# Substitutions in a minibinder against an EfeO-type cupredoxin-like protein

The target was an EfeO-type cupredoxin-like domain-containing protein from Pseudomonadota.

Target sequence: MLMLFLIATDVVAQTPEFEIEIREHLFYPSELRIPAGQKIKLIIRNLDATPEEFESYELNREKVIVGNSQGIVFIGPLKAGEYPFFGEFNPKTAQGKVIVE

Starting binder sequence: DEDDDDLEDFEPDDPDVQIIQKYFRRGKDLRLERGLSFEEFLALLRRALEELGAPFLAAEFAAIAERYRGDYAAAKRRVRRAFYRALRRLRQ

Structure prediction before any mutation:
């Protein structure tokens, strides 16, 4: 009985994870594809020595990530579409989008 | 992470969220095109509050922004959080 409960709990608890790197003031990947209708965990790794702010008006998210560190941003559930994001400290180069499908 | 939690309580298609983000997007566009003075930033905040139906909060928001004069990213970040706190208060 207890073992069946634990198995069901494990299956329900997963949140898909996706990674974005920041290096040379660019996002990699610059286009990230994720499934619609699910909560998503974004892991943002800043490989530059300078800080960056991951920001998106369409996602309604902002997160400062110190140089040589990482940050976590949760997004969704989202409808299918494109959701631009940018780096507030380097907005002319640090650009990207989340593609929800 | 606490800031992410505050924003996560509001859906991107919420009409009030769209008003807030419209004015922050306009500020970003102006800053990149020709620069944005602190006074222009305050004017955008006041207009956002007017469209949200809360012009009486303008002095409070200006005071928050003033503490971070000279640091646009910090001022924007603090004021954005203030918008979502205000929405919670007004919707209760």
């Amino acid at each position: 009985m207890l073992m069946l409960f634990l198995i069901a709990t494990d299956v329900v608890a997963q949140t898909p994870e996706f990674e974005i790197e920041i290096r040379e003031h660019l996002f990699y990947p610059s286009e990230l594809r994720i499934p619609a209708g699910q909560k998503i965990k974004l892991i943002i790794r800043n490989l530059d020595a300078t800080p960056e702010e991951f920001e998106s008006y369409e996602l309604n998210r902002e997160k400062v990530i110190v140089g040589n560190s990482q940050g976590i941003v949760f997004i969704g559930p989202l409808k299918a579409g494109e959701y631009p994001f940018f780096g507030e400290f380097n907005p002319k180069t640090a650009q990207g989008k989340v593609i929800v499908e | 992470d606490e800031d992410d939690d505050d924003l996560e309580d509001f859906e991107p298609d919420d009409p009030d969220v769209q008003i807030i983000q419209k004015y922050f997007r306009r500020g970003k566009d102006l800053r990149l095109e020709r620069g944005l003075s602190f006074e222009e930033f305050l004017a955008l905040l006041r207009r956002a509050l007017e469209e949200l139906g809360a012009p009486f909060l303008a002095a409070e928001f200006a005071a928050i922004a003033e503490r971070y004069r000279g640091d646009y990213a910090a001022a924007k970040r603090r004021v954005r959080r203030a918008f979502y706190r205000a929405l919670r208060r007004l919707r209760q």

Every structure here was modelled, and every statement about binding is a prediction from the modelled interface, not a measurement.

Mutant 1. Y84T replaced a tyrosine on the binder's fourth helix that hydrogen-bonded to target N60. Computed binding went down sharply, and the binder could no longer be placed on the target with confidence. Threonine kept a hydroxyl, but it was probably too short to reach N60, and its branched side chain is less at home in a helix.

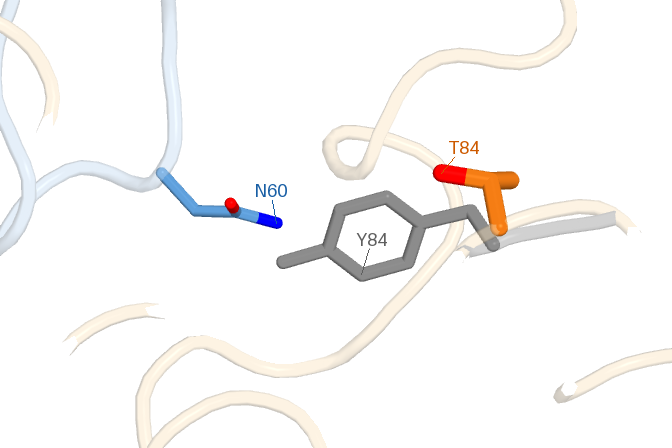
Y84T near target N60, with the mutant laid onto the parent's pose, the old side chain in gray, the new one in orange and the target residue in blue. Only one of the repeated predictions is pictured each time, with dashes for its possible hydrogen bonds; the discussion ignores those that don't recur across predictions.

Mutant 2. On the binder's first helix, K28R changed a lysine that lay against target Y57 and F86. Computed binding stayed about level. The arginine rested on the same rings, although binder A73 lost touch with target F89, and binder R77 with target V64. Either long, positively charged side chain appeared to serve here, and the parent sequence kept its lysine.

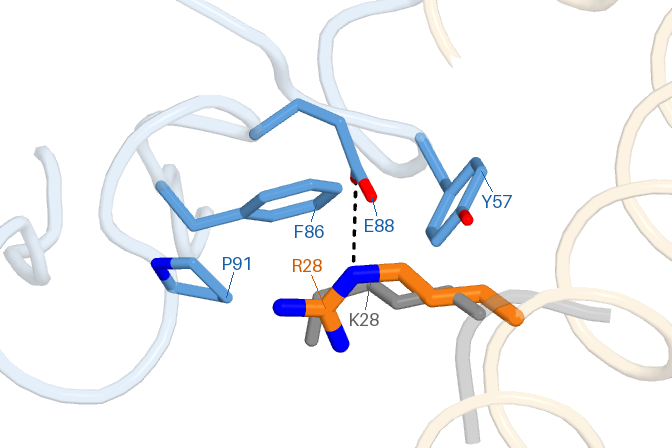
K28R with target Y57, F86, E88 and P91.

Mutant 3. D4V altered an aspartate in the binder's N-terminal loop that had no consistent partner on the target. Computed binding went far down, and no reliable pose emerged. The contacts did not explain this. Valine may have changed the conformations available to the loop.

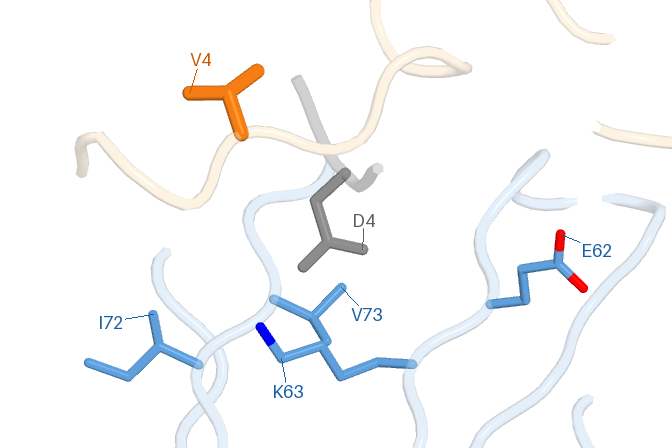
D4V with target E62, K63, I72 and V73.

Mutant 4. R80L put leucine in place of a fourth-helix arginine that formed salt bridges with target E55 and E62 and also leaned on E62. The substitution sent computed binding down. Leucine still touched E62 but could not pair with either carboxylate. Binder E8 gained a salt bridge to target R61 and binder Y72 met target E88, but these apparently did not make up for the missing charge at an acidic patch.

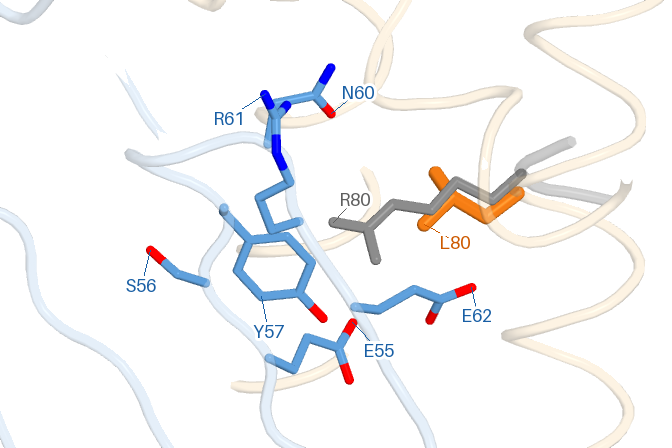
R80L among target E55, Y57, N60 and E62.

Mutant 5. K76D reversed the charge of a binder lysine one helical turn from position 80, which bridged to target E53, E55 and E62 and lay against E88. Computed binding went down steeply. The mutant had no dependable pose to inspect, but the likely cause was repulsion, since a short acidic side chain would have faced a cluster of glutamates.

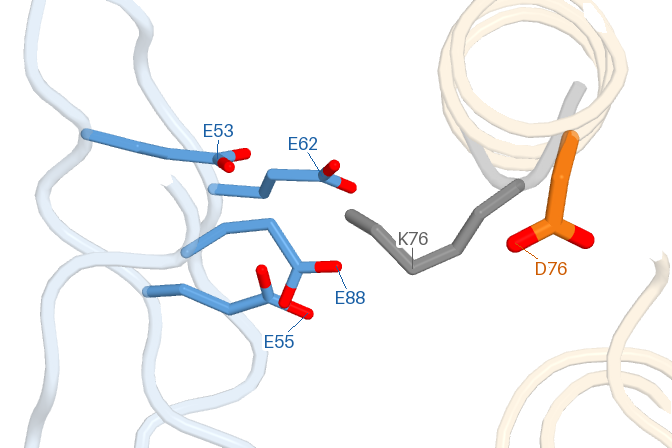
K76D with target E53, E55, E62 and E88.

Mutant 6. L32Q made a polar residue of the first-helix leucine that sat on target P91. There was little change in computed binding, and the substitution was not kept. Glutamine only grazed the proline, while binder K76 picked up a salt bridge to target E88. Either the leucine contact was worth little or the new pairing offset its loss.

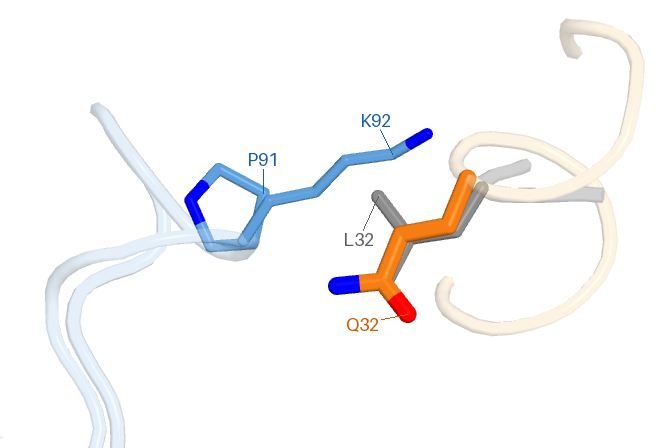
L32Q beside target P91 and K92.

Mutant 7. D4Y returned to the binder's loop aspartate, which lacked a lasting target contact. Computed binding held about steady, leaving the parent sequence as it was. Tyrosine found no regular partner either, though binder R80 now touched target Y57. The result suggested that losing the negative charge could not alone account for D4V, and that something particular to valine was involved.

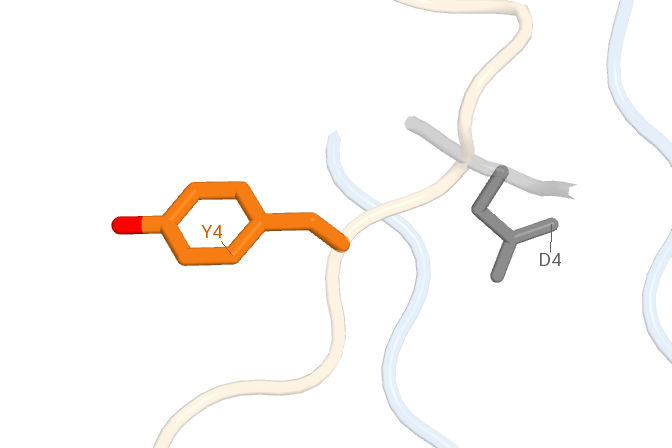
D4Y, with the parent binder laid onto the mutant's pose and no target residue near enough to draw.

Mutant 8. Y84F removed the hydroxyl from the binder tyrosine that hydrogen-bonded to target N60. Computed binding went up, and this mutant became the parent sequence. The phenylalanine ring settled against N60. Taken with Y84T, this implied that the position depended on the bulk and reach of the ring, and that the hydrogen bond was dispensable.

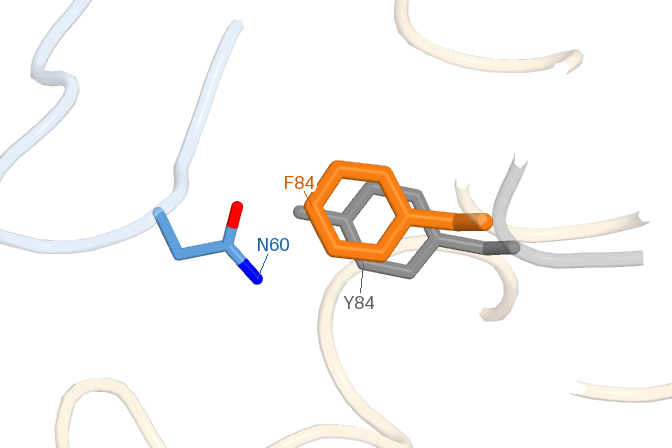
Y84F next to target N60.

Mutant 9. E8A shortened a binder loop glutamate that, in the Y84F parent, lay along target R61 and formed a salt bridge with it. Computed binding was essentially unchanged, and E8 was retained. Alanine made only glancing contact with R61. An ion pair on a loop may contribute little overall, because water competes for both charges.

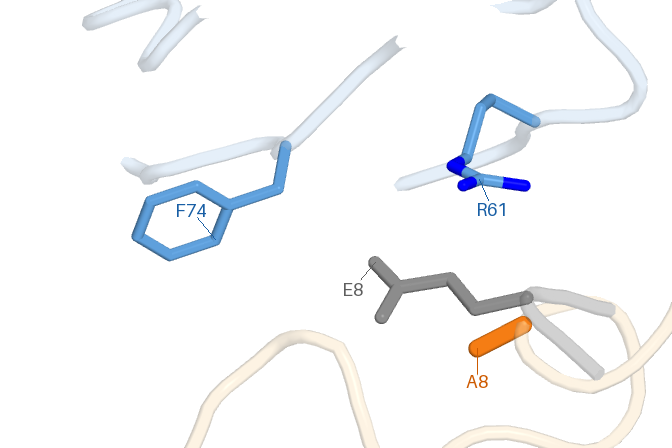
E8A with target R61 and F74.

Mutant 10. R80K exchanged one basic residue for another. In the current parent, the binder arginine bridged to target E55 and E62, touched Y57 and hydrogen-bonded to N60. With lysine, computed binding went up, making R80K/Y84F the parent sequence. Lysine preserved the salt bridges and lay against E62, giving up the Y57 and N60 contacts, while binder P12 came to rest on target L59. Alongside R80L, this pointed to positive charge as the main requirement, with the slimmer lysine perhaps fitting the glutamates more easily.

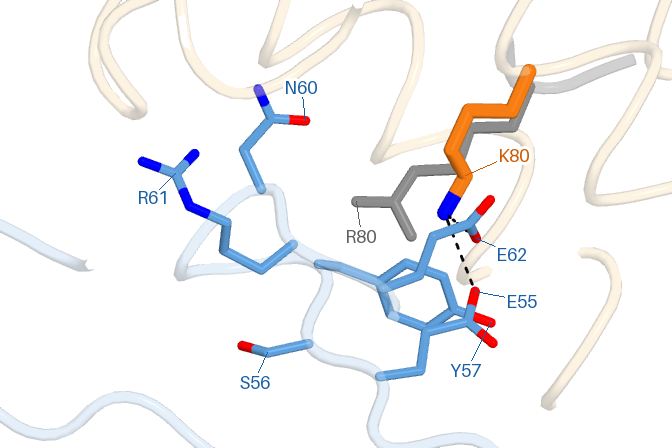
R80K among target E55, Y57, N60 and E62.

Mutant 11. F24E introduced an acid at a first-helix phenylalanine that rested against target Y57 and made a backbone hydrogen bond to it. Computed binding went down by a large margin. The backbone bond survived, but the packing was gone and the new carboxylate sat close to target E55. Binder F84 also left target N60, while binder P12 gained contact with it. Repulsion and loss of the ring probably both contributed, though this mutant could not separate them.

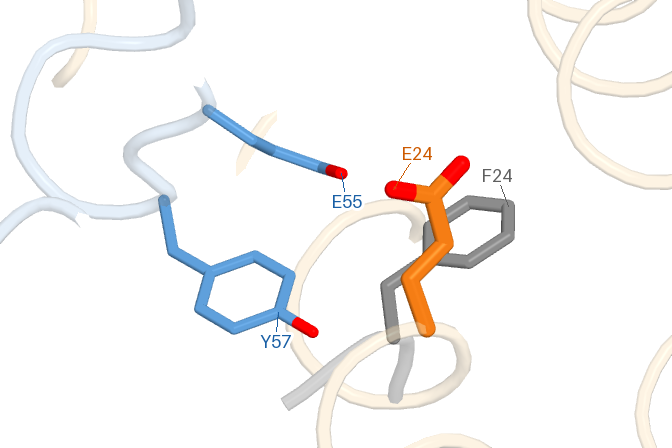
F24E with target E55 and Y57.

Mutant 12. L7Q changed a binder loop leucine that touched target N60 and R61 and had a backbone hydrogen bond to N60. Computed binding went up, and L7Q/R80K/Y84F was carried forward. Glutamine kept the backbone bond and the packing on N60 and added a hydrogen bond of its own there. Binder F10 gained a backbone bond to the same asparagine, and binder P12 closed against it. Farther off, binder K76 shifted its packing from target E88 to E55, and a salt bridge the parent had formed between binder D4 and target K63 disappeared. The gain plausibly came from a loop better organized around N60, whose amide can both donate and accept hydrogen bonds.

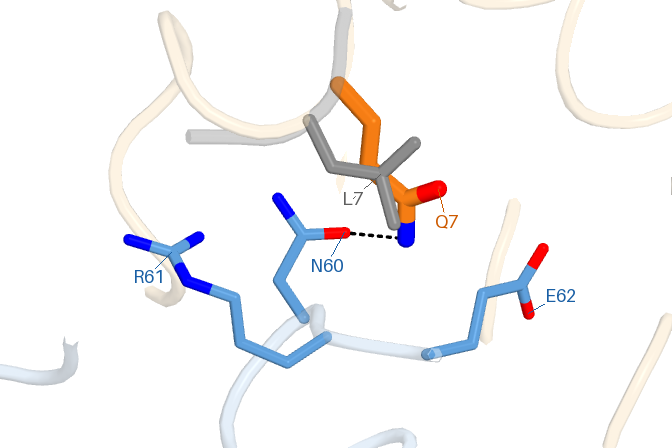
L7Q with target N60, R61 and E62.

Mutant 13. L44F enlarged a leucine on the binder's second helix that had no sustained contact with the target. This took computed binding down. Phenylalanine did not engage the target either, and binder P12 slipped off target N60. The contacts offered no clear explanation, though a larger ring could have disturbed the packing of the binder's own helices.

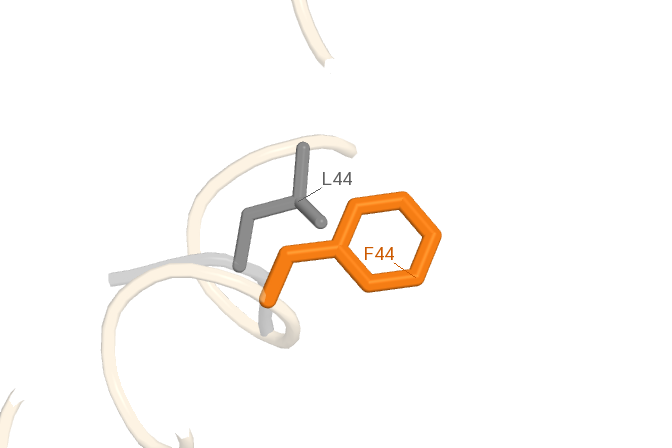
L44F, with no target residue close enough to show.

Mutant 14. E11S replaced a binder loop glutamate with no regular target partner. Computed binding remained much the same, and so the parent sequence stood. Serine likewise formed no lasting contact. Binder P12 again parted from target N60, suggesting that this loss alone had not caused the decline with L44F.

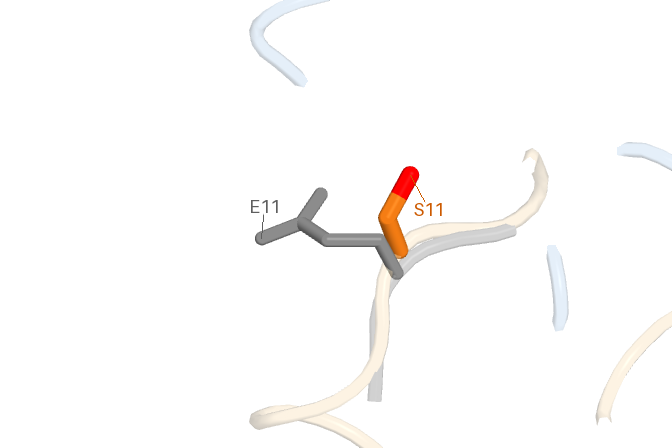
E11S, with no target residue within drawing distance.

Mutant 15. K28M removed the charge from the binder lysine lying across target Y57 and F86 while keeping a long side chain. Computed binding went down. Methionine held on to those rings and even reached target P91, and binder A73 met target E88. Binder K76, however, gained a hydrogen bond to target Y57 at the expense of its salt bridge to E53 and its packing on E55. Since arginine had been tolerated, positive charge at position 28 probably suited this acidic surface.

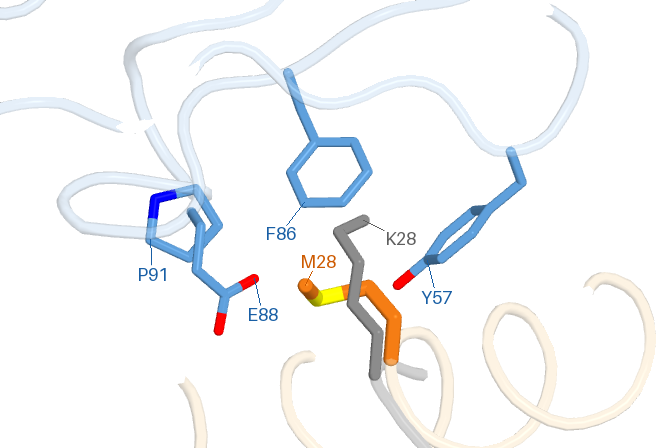
K28M with target Y57, F86, E88 and P91.

Mutant 16. F61M swapped out a phenylalanine on the binder's third helix that made no persistent target contact. Relative to the parent sequence, computed binding went down. Methionine also stayed clear of the target, yet binder A73 and K76 changed contacts just as they had with K28M, and binder R77 stopped packing against target E53. The effect was presumably indirect, with the ring helping to support the fourth helix opposite the glutamates.

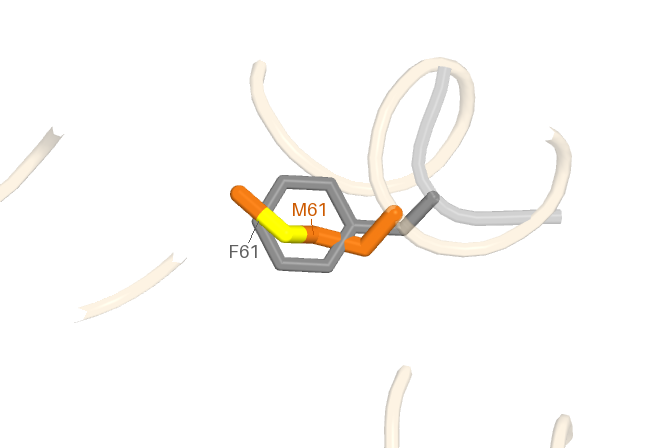
F61M, with no target residue near enough to appear.

The best design overall was mutant 12, carrying L7Q/R80K/Y84F. Its computed binding was far above that of the starting binder, and its interface was predicted with confidence.

Final binder sequence: DEDDDDQEDFEPDDPDVQIIQKYFRRGKDLRLERGLSFEEFLALLRRALEELGAPFLAAEFAAIAERYRGDYAAAKRRVKRAFFRALRRLRQ

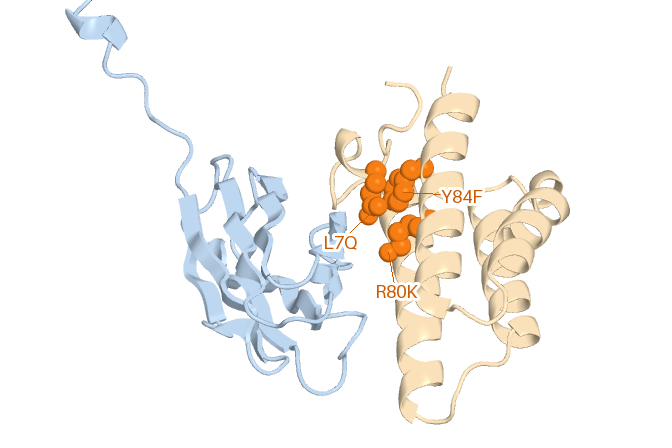
The whole final complex, with the target in pale blue, the binder in pale orange and the side chains of L7Q/R80K/Y84F as orange spheres.

The predictions favored a binder that met the target's acidic cluster of E53, E55 and E62 with positive charge. Binder K76, R77 and K80 supplied it, with lysine preferred to arginine at 80. Around target N60, they favored a hydrogen-bonding glutamine at binder position 7 and an aromatic ring at 84, preferably phenylalanine. Near target Y57 and F86, they supported keeping phenylalanine at binder position 24 and a long basic residue at 28. Binder positions 8, 11 and 32 each tolerated the one substitution tried.

The predictions argued against acids at binder positions 24 and 76, uncharged hydrophobic replacements at 28 and 80, and a short side chain at 84. They also called for care away from the interface, since D4V, L44F and F61M all lowered computed binding from positions that had no steady hold on the target when changed.